# Minibinder variants against a Methanobrevibacter HTH arsR-type protein

The surface covered by the binder runs along the N-terminal helix of the target, an HTH arsR-type domain-containing protein from Methanobrevibacter, and extends onto its C-terminal helix. It mixes nonpolar side chains with charged and polar ones. The binder is a 94-residue minibinder that meets it with helices 1, 2 and 4. All structures and binding outcomes here are computed predictions, not measurements.

Target sequence: MDIKDDMRIISLLLRSKKRVEVLKSLEFEDKIPSKISKDIGDNSNHVSKYLKSLKDADLVVCLNEEDNRYRFYSITDKGSYYLKQVKDKYE

Starting binder sequence: NINLDEEDKKFVEDLSALLYKIIRQKILNNIEEFKKILEKFREEGVLDDEEKEKILKIVKGEPSEEKAEKVMKVFDTIEPRLTKLFVKVLKKEQ

In silico complex, binder last:
Amino acid sequence: MDIKDDMRIISLLLRSKKRVEVLKSLEFEDKIPSKISKDIGDNSNHVSKYLKSLKDADLVVCLNEEDNRYRFYSITDKGSYYLKQVKDKYE
Amino acid sequence: NINLDEEDKKFVEDLSALLYKIIRQKILNNIEEFKKILEKFREEGVLDDEEKEKILKIVKGEPSEEKAEKVMKVFDTIEPRLTKLFVKVLKKEQ
Repeated sequence: MDIKDDMRIISLLLRSKKRVEVLKSLEFEDKIPSKISKDIGDNSNHVSKYLKSLKDADLVVCLNEEDNRYRFYSITDKGSYYLKQVKDKYE
Repeated sequence: NINLDEEDKKFVEDLSALLYKIIRQKILNNIEEFKKILEKFREEGVLDDEEKEKILKIVKGEPSEEKAEKVMKVFDTIEPRLTKLFVKVLKKEQ
């Protein structure tokens, strides 16, 4: 894993408690965005934005992108790795 | 010294601490990735060739906590240069 990627991803997560909360919400269970919204106490537009940035960084994946009605999101191994690195800063 | 407000100082401190944690893990668990990080730091001007070779000598052979600690002490001596790199990350992400 490139140190440049480490700096970019850690910076993203340090600047956004909400993105860390999304990763925590997905840590042990795949979820649709409405469940993530409830878990983190935020609206669907914000959650969609968080999920896009996390997906672009390969921290989450959409399991069924072809189904626009119910899109399950799953944390990746990369997402779990970086969540583990930053969790202590938000405790 | 760099003029940063309180939030930016905390950001730089947090980023630095987490990156040192990651680098230390790679010294112990993935030496080839650590060597790539050293070369990247040399390319960015954080390290010169002599400093890179000093660190490579420290990590020669089997990984150990003692070797990792010695490397982290060398990073302490170049900390101002590493901080400048981390401030660049802060400015790019704005």

Each step makes one or two substitutions in the reference, meaning the best design so far, and is compared with it. The starting design is the first reference.

## Helix 4 and the contacts near the target's N terminus

Step 1 makes the substitution L90→R, and the predicted verdict is neutral for binding. Leucine and arginine at this helix 4 position both only graze target R15. Elsewhere, binder E93 gains a salt bridge with that arginine, while binder F11 stops packing against it and binder K10 comes near the like-charged target K89. These shifts may offset one another, and the reference stays.

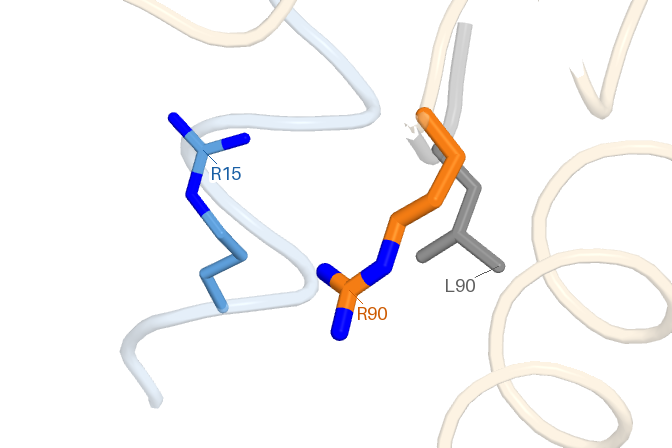
L90→R beside target R15, with the old side chain in gray, the new one in orange and the target residue in blue. Dashes in these pictures mark polar contacts in a single prediction; the text goes by what most predictions agree on, which may be fewer bonds.

In step 2, L19→W/E33→V seems to disfavor complex formation in the prediction and is not kept. In the reference, binder L19 on helix 1 lies against target D6 and M7, and binder E33 on helix 2 hydrogen-bonds to the backbone of target M1. The variant cannot be placed reliably on the target. Tryptophan may crowd the leucine's site, and a valine side chain cannot form the hydrogen bond, but the two effects are not separated.

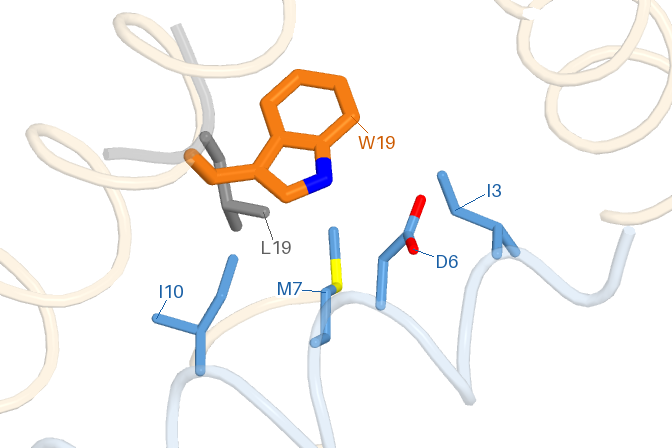
L19→W among target I3, D6, M7 and I10.

The K21→Y/K26→M variant of step 3 is predicted to bind far less strongly and is dropped. Binder K21 only brushes target K84 and Q85, whereas binder K26 forms a salt bridge with target D6 and a hydrogen bond to the backbone of target M1. No dependable bound arrangement emerges for the variant. Methionine can supply neither polar interaction, which is a plausible cost, although the tyrosine may also be responsible.

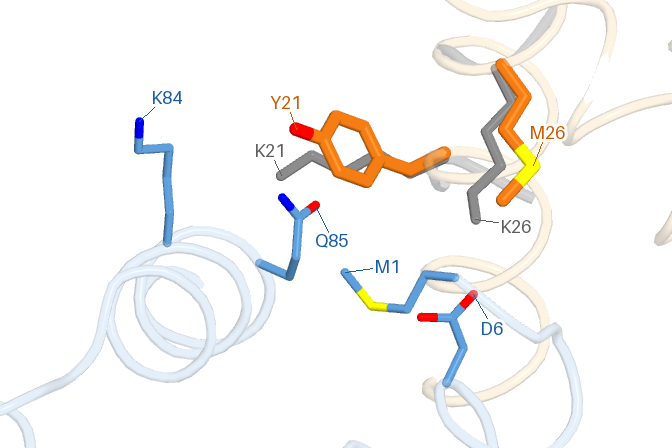
K21→Y/K26→M laid onto the earlier design's pose, with target M1, D6, K84 and Q85.

Step 4 is mutant E93→D, with predicted target binding preserved. The glutamate on helix 4 rests against target S11, while the shorter aspartate only skims target R15. Binder K40 gains contact with target K4, and binder K26 loses its hydrogen bond to target M1. The glutamate's packing appears to contribute little, and the reference is unchanged.

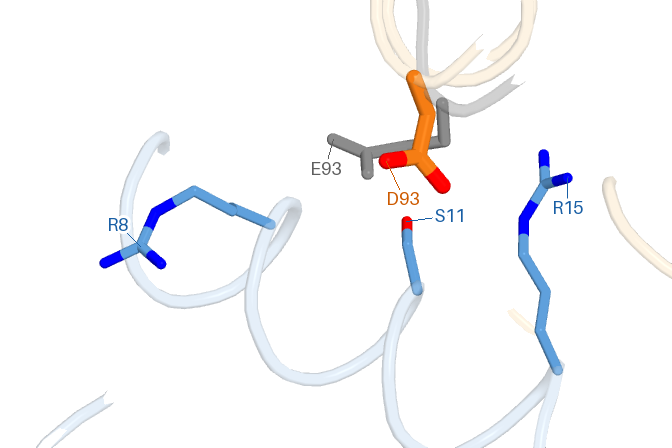
E93→D with target R8, S11 and R15.

With L15→Y/E93→D included in step 5, the binder is expected to track the reference closely. Binder L15 contacts target I10, and tyrosine extends this to target M7 and S11, with a hydrogen bond to the M7 backbone. Binder D93 now hydrogen-bonds to target S11 and forms a salt bridge with target R15. However, binder I23 and F86 lose their packing on target I3 and M7 respectively, and binder K26 loses its bond to target M1. The new contacts seem to come at the expense of old ones, and neither substitution is kept.

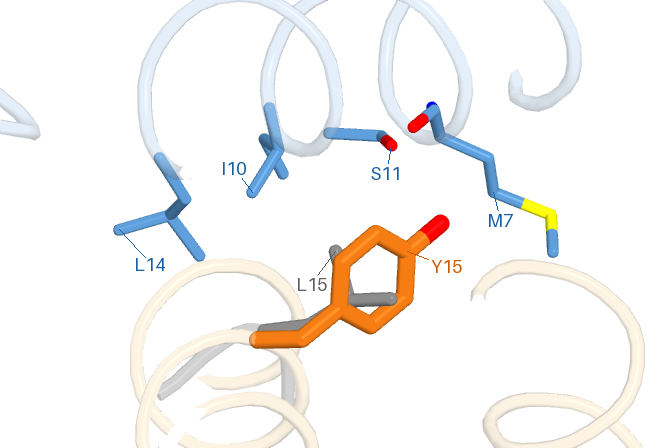
L15→Y with target M7, I10, S11 and L14.

Step 6 makes the substitution L90→M, and the predicted verdict is stabilizing for binding. Where leucine hardly reaches target R15, the backbone of binder M90 hydrogen-bonds to it. Because this bond uses the main chain, the benefit is probably indirect: a flexible, uncharged side chain may let helix 4 settle in a way that leucine and arginine do not. L90→M is carried forward in the new reference.

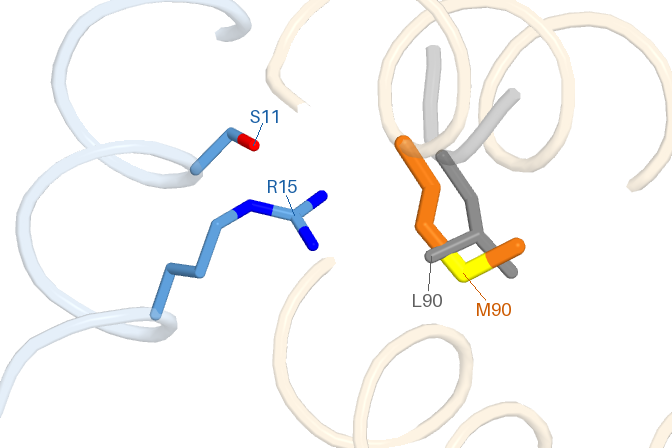
L90→M with target S11 and R15.

## Helix 1 and its flanking contacts

Relative to that reference, L19→N in step 7 is predicted to strongly disfavor complex formation and is discarded. Leucine covers target D6 and M7, while the asparagine variant has no trustworthy placement. Asparagine is close to leucine in size but polar, and burying an amide without hydrogen-bond partners is costly. This single substitution suggests that binder position 19 needs a nonpolar side chain.

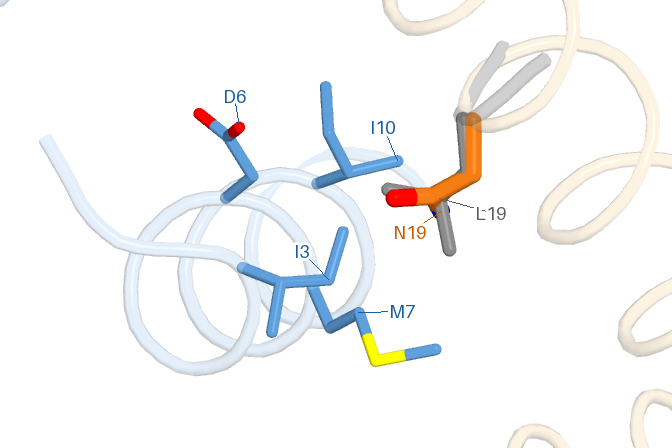
L19→N among target I3, D6, M7 and I10.

The E33→D variant of step 8 is predicted to bind about as strongly as the reference, which stays. Binder E33 touches target M1 and hydrogen-bonds to its backbone, but aspartate, one carbon shorter, scarcely reaches it. At the binder's C terminus, Q94 gains contact with target R15. The hydrogen bond from position 33 appears dispensable.

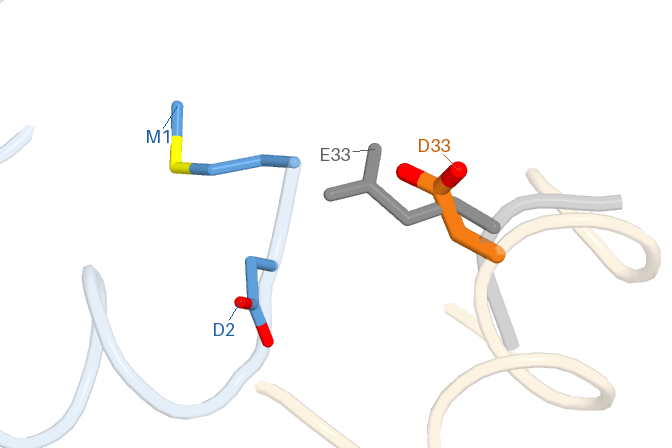
E33→D beside target M1 and D2.

Step 9 is mutant L19→F/K21→Y, with predicted target binding greatly diminished. The reference has binder L19 against target D6 and M7 and binder K21 at the fringe of target K84 and Q85. The variant's position on the target is too uncertain to read contacts from. A rigid ring may fit poorly at position 19, but K21→Y also features in the large loss of step 3, so either could be at fault. Neither is retained.

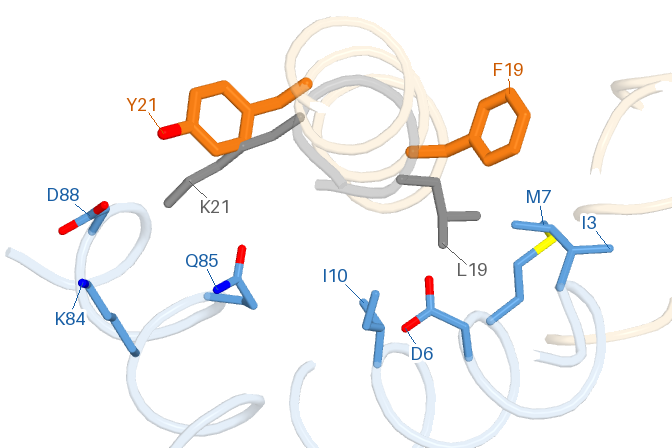
L19→F/K21→Y with target I3, D6, M7, I10, K84, Q85 and D88.

With F11→V in step 10, the binder is expected to stay level with the reference. Phenylalanine spans target S11, L14 and R15, while the smaller valine reaches only R15. Further along helix 1, binder L18 and I22 lose contact with target I10. Meanwhile binder V89 gains target R8, and binder M90 and Q94 settle against target R15, so the binder's C-terminal end may compensate. The reference keeps F11.

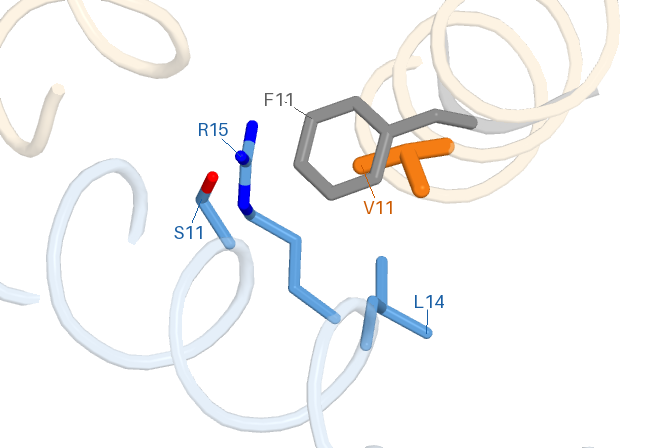
F11→V with target S11, L14 and R15.

Step 11 makes the substitution V89→A, and the computed verdict is neutral for binding. Both side chains sit against target M7 from helix 4. The contact survives the loss of two methyl groups, which suggests that a small nonpolar residue is enough here. The reference keeps V89.

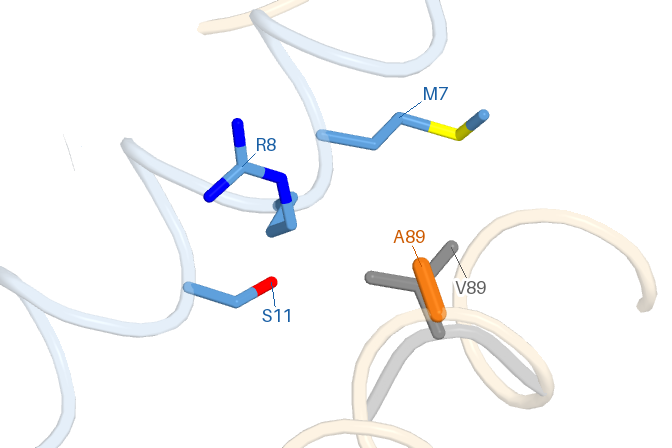
V89→A with target M7, R8 and S11.

In step 12, I22→R/E44→W is predicted to strongly disfavor complex formation and is set aside. Binder I22 nestles among target D6, I10 and Q85, and binder E44 on helix 2 forms a salt bridge with target K4. The variant yields no reliable complex. Arginine would put a charge against the nonpolar target I10, and tryptophan would remove an ion pair, so either could account for the loss.

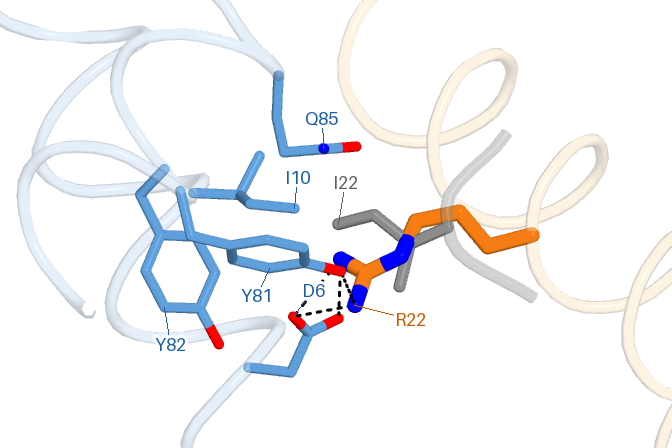
I22→R with target D6, I10, Y81, Y82 and Q85.

## The tip of helix 4 and the edge of helix 1

The E93→Y variant of step 13 is predicted to bind far more strongly. Glutamate contacts only target S11, whereas tyrosine lies across target M7, R8 and S11, and its backbone hydrogen-bonds to target R15. Binder E33 also trades its bond to target M1 for contact with target D2. The broad ring probably suits the methionine and the aliphatic stretch of the arginine better than either acidic residue does. E93→Y joins L90→M in the reference.

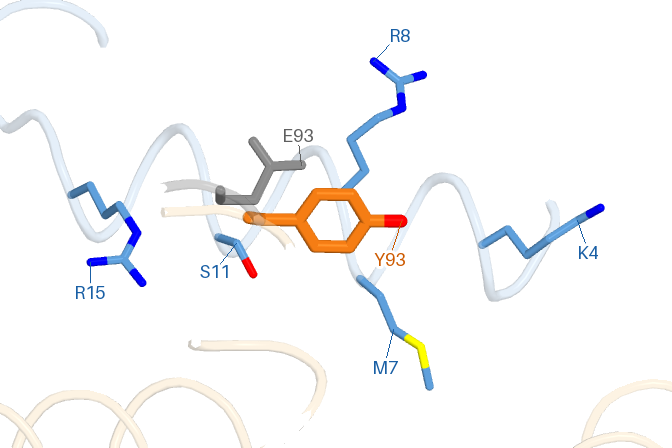
E93→Y with target K4, M7, R8, S11 and R15.

Step 14 is mutant K10→V/K21→D, with predicted target binding diminished. Binder position 10 has no lasting target contact before or after, and position 21 loses only a glancing approach to target K84 and Q85. The contacts do not explain the result. Both substitutions remove a positive charge and introduce a poorer helix former, which might matter, and neither is kept.

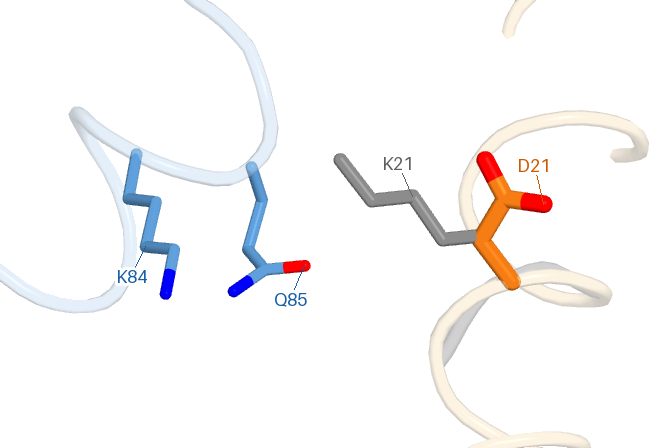
K21→D beside target K84 and Q85.

## Packing around target I3, M7 and I10

With L18→V/L85→F included in step 15, the binder is expected to outbind the reference. On helix 1, valine keeps the leucine's contacts with target I10 and K89 but exchanges target L14 for Q85. On helix 4, phenylalanine takes over the contact with target M7. Binder K21 also gains a hydrogen bond to the backbone of target K84. An aromatic ring often pairs well with methionine, and a smaller residue may let helix 1 sit differently, but neither effect is isolated. Both substitutions are carried forward.

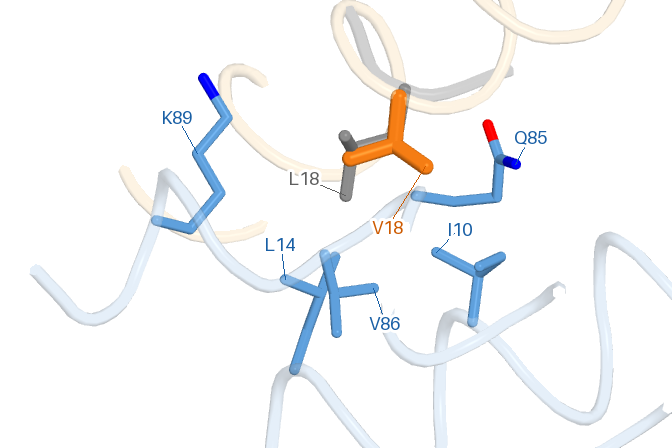
L18→V with target I10, L14, Q85, V86 and K89.

Step 16 makes the substitutions I37→V/K40→V on helix 2, and the predicted verdict is stabilizing for binding. Position 37 stays against target I3, and position 40 goes from grazing target I3 and M7 to packing against I3. The hydrogen bond from binder K21 moves to the backbone of target Q85, while binder E33 loses its packing on target D2 and a bond to the target I3 backbone. Two valines may give that isoleucine a better nonpolar cover. The pair shares the credit and enters the reference.

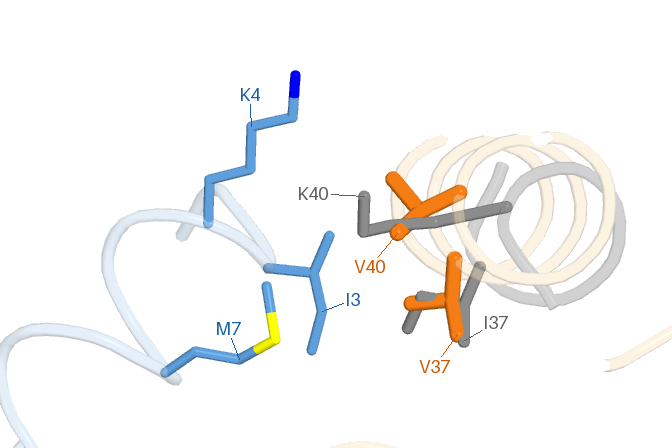
I37→V/K40→V with target I3, K4 and M7.

In step 17, L15→A/L19→I seems to disfavor formation of the modelled complex. Binder L15 packs against target I10 and L14, which alanine hardly reaches, and isoleucine at position 19 keeps target M7 but loses D6. Binder D14 also loses target L14, and binder K21 lets go of target Q85. Thinner packing along helix 1 probably outweighs a salt bridge gained between binder E44 and target K4. The reference keeps both leucines.

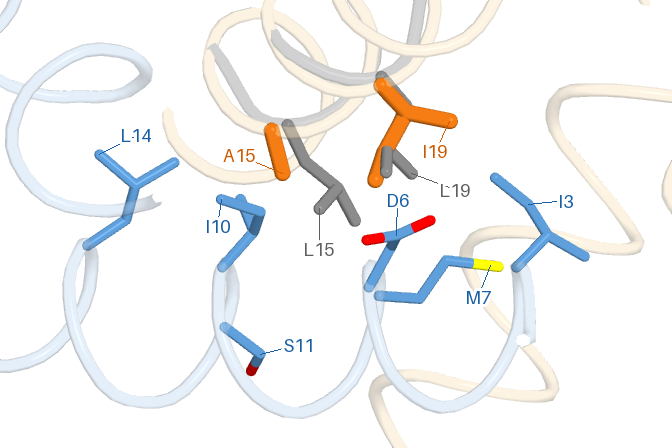
L15→A/L19→I with target I3, D6, M7, I10, S11 and L14.

The V18→I/Q25→E variant of step 18 is predicted to bind about as strongly as the reference and is not adopted. Isoleucine adds target L14 and V86 to the valine's contacts with target I10, Q85 and K89. Binder position 25 remains peripheral, brushing target Y81 but no longer Q85. Binder K21 loses its packing and hydrogen bond at target Q85, which may cancel the wider nonpolar contact.

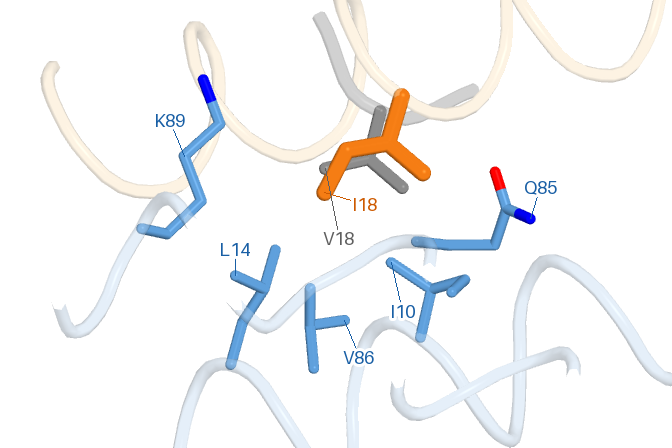
V18→I with target I10, L14, Q85, V86 and K89.

Step 19 is mutant D14→I/L19→W, with predicted target binding greatly diminished. Isoleucine still touches target L14 and K89 but cannot form the aspartate's salt bridge with that lysine. Tryptophan reaches target I3 as well as D6 and M7, yet binder F11 loses target S11, and binder K21 shifts from target Q85 to the K84 backbone. The bulky ring may displace helix 1, and the missing ion pair may also contribute. Neither substitution is kept.

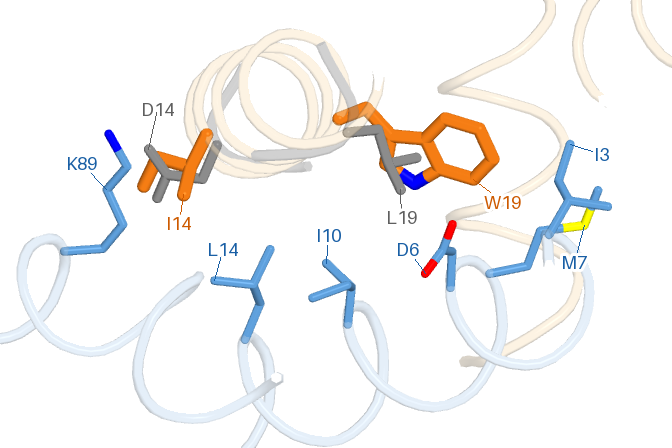
D14→I/L19→W with target I3, D6, M7, I10, L14 and K89.

## The whole interface

The best design is the reference set in step 16, L18→V/I37→V/K40→V/L85→F/L90→M/E93→Y. It is predicted to bind far better than the starting design, and its interface is modelled with confidence.

Final binder sequence: NINLDEEDKKFVEDLSAVLYKIIRQKILNNIEEFKKVLEVFREEGVLDDEEKEKILKIVKGEPSEEKAEKVMKVFDTIEPRLTKFFVKVMKKYQ

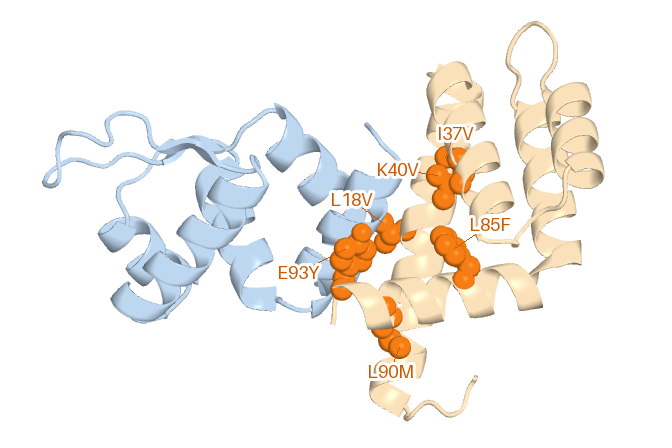
The whole final complex, with the target in pale blue, the binder in pale orange and the side chains that differ from the start as orange spheres.

The predictions favor nonpolar cover over target I3, M7, I10 and L14. Binder helix 1 provides it through L15, L19 and I22, with valine or isoleucine at position 18, and helix 2 adds V37 and V40 against target I3. On binder helix 4, Y93 across target M7, R8 and S11 gives the largest single gain, M90 helps beside target R15, and F85 on target M7 is favored together with V18.

Around this core, the favored designs keep salt bridges from binder D14 to target K89 and from binder K26 to target D6, along with binder K21 near target Q85. The support for these comes only from paired substitutions. Binder positions 11, 33 and 89 each tolerate a smaller side chain of similar character.

The predictions argue most directly against a polar residue at binder position 19. Pairs that place an aromatic ring at 19 or 21, arginine at 22 or alanine at 15 also fare poorly. Added contacts alone are a weak guide, since a side chain that touches more of this target can coincide with lost contacts elsewhere.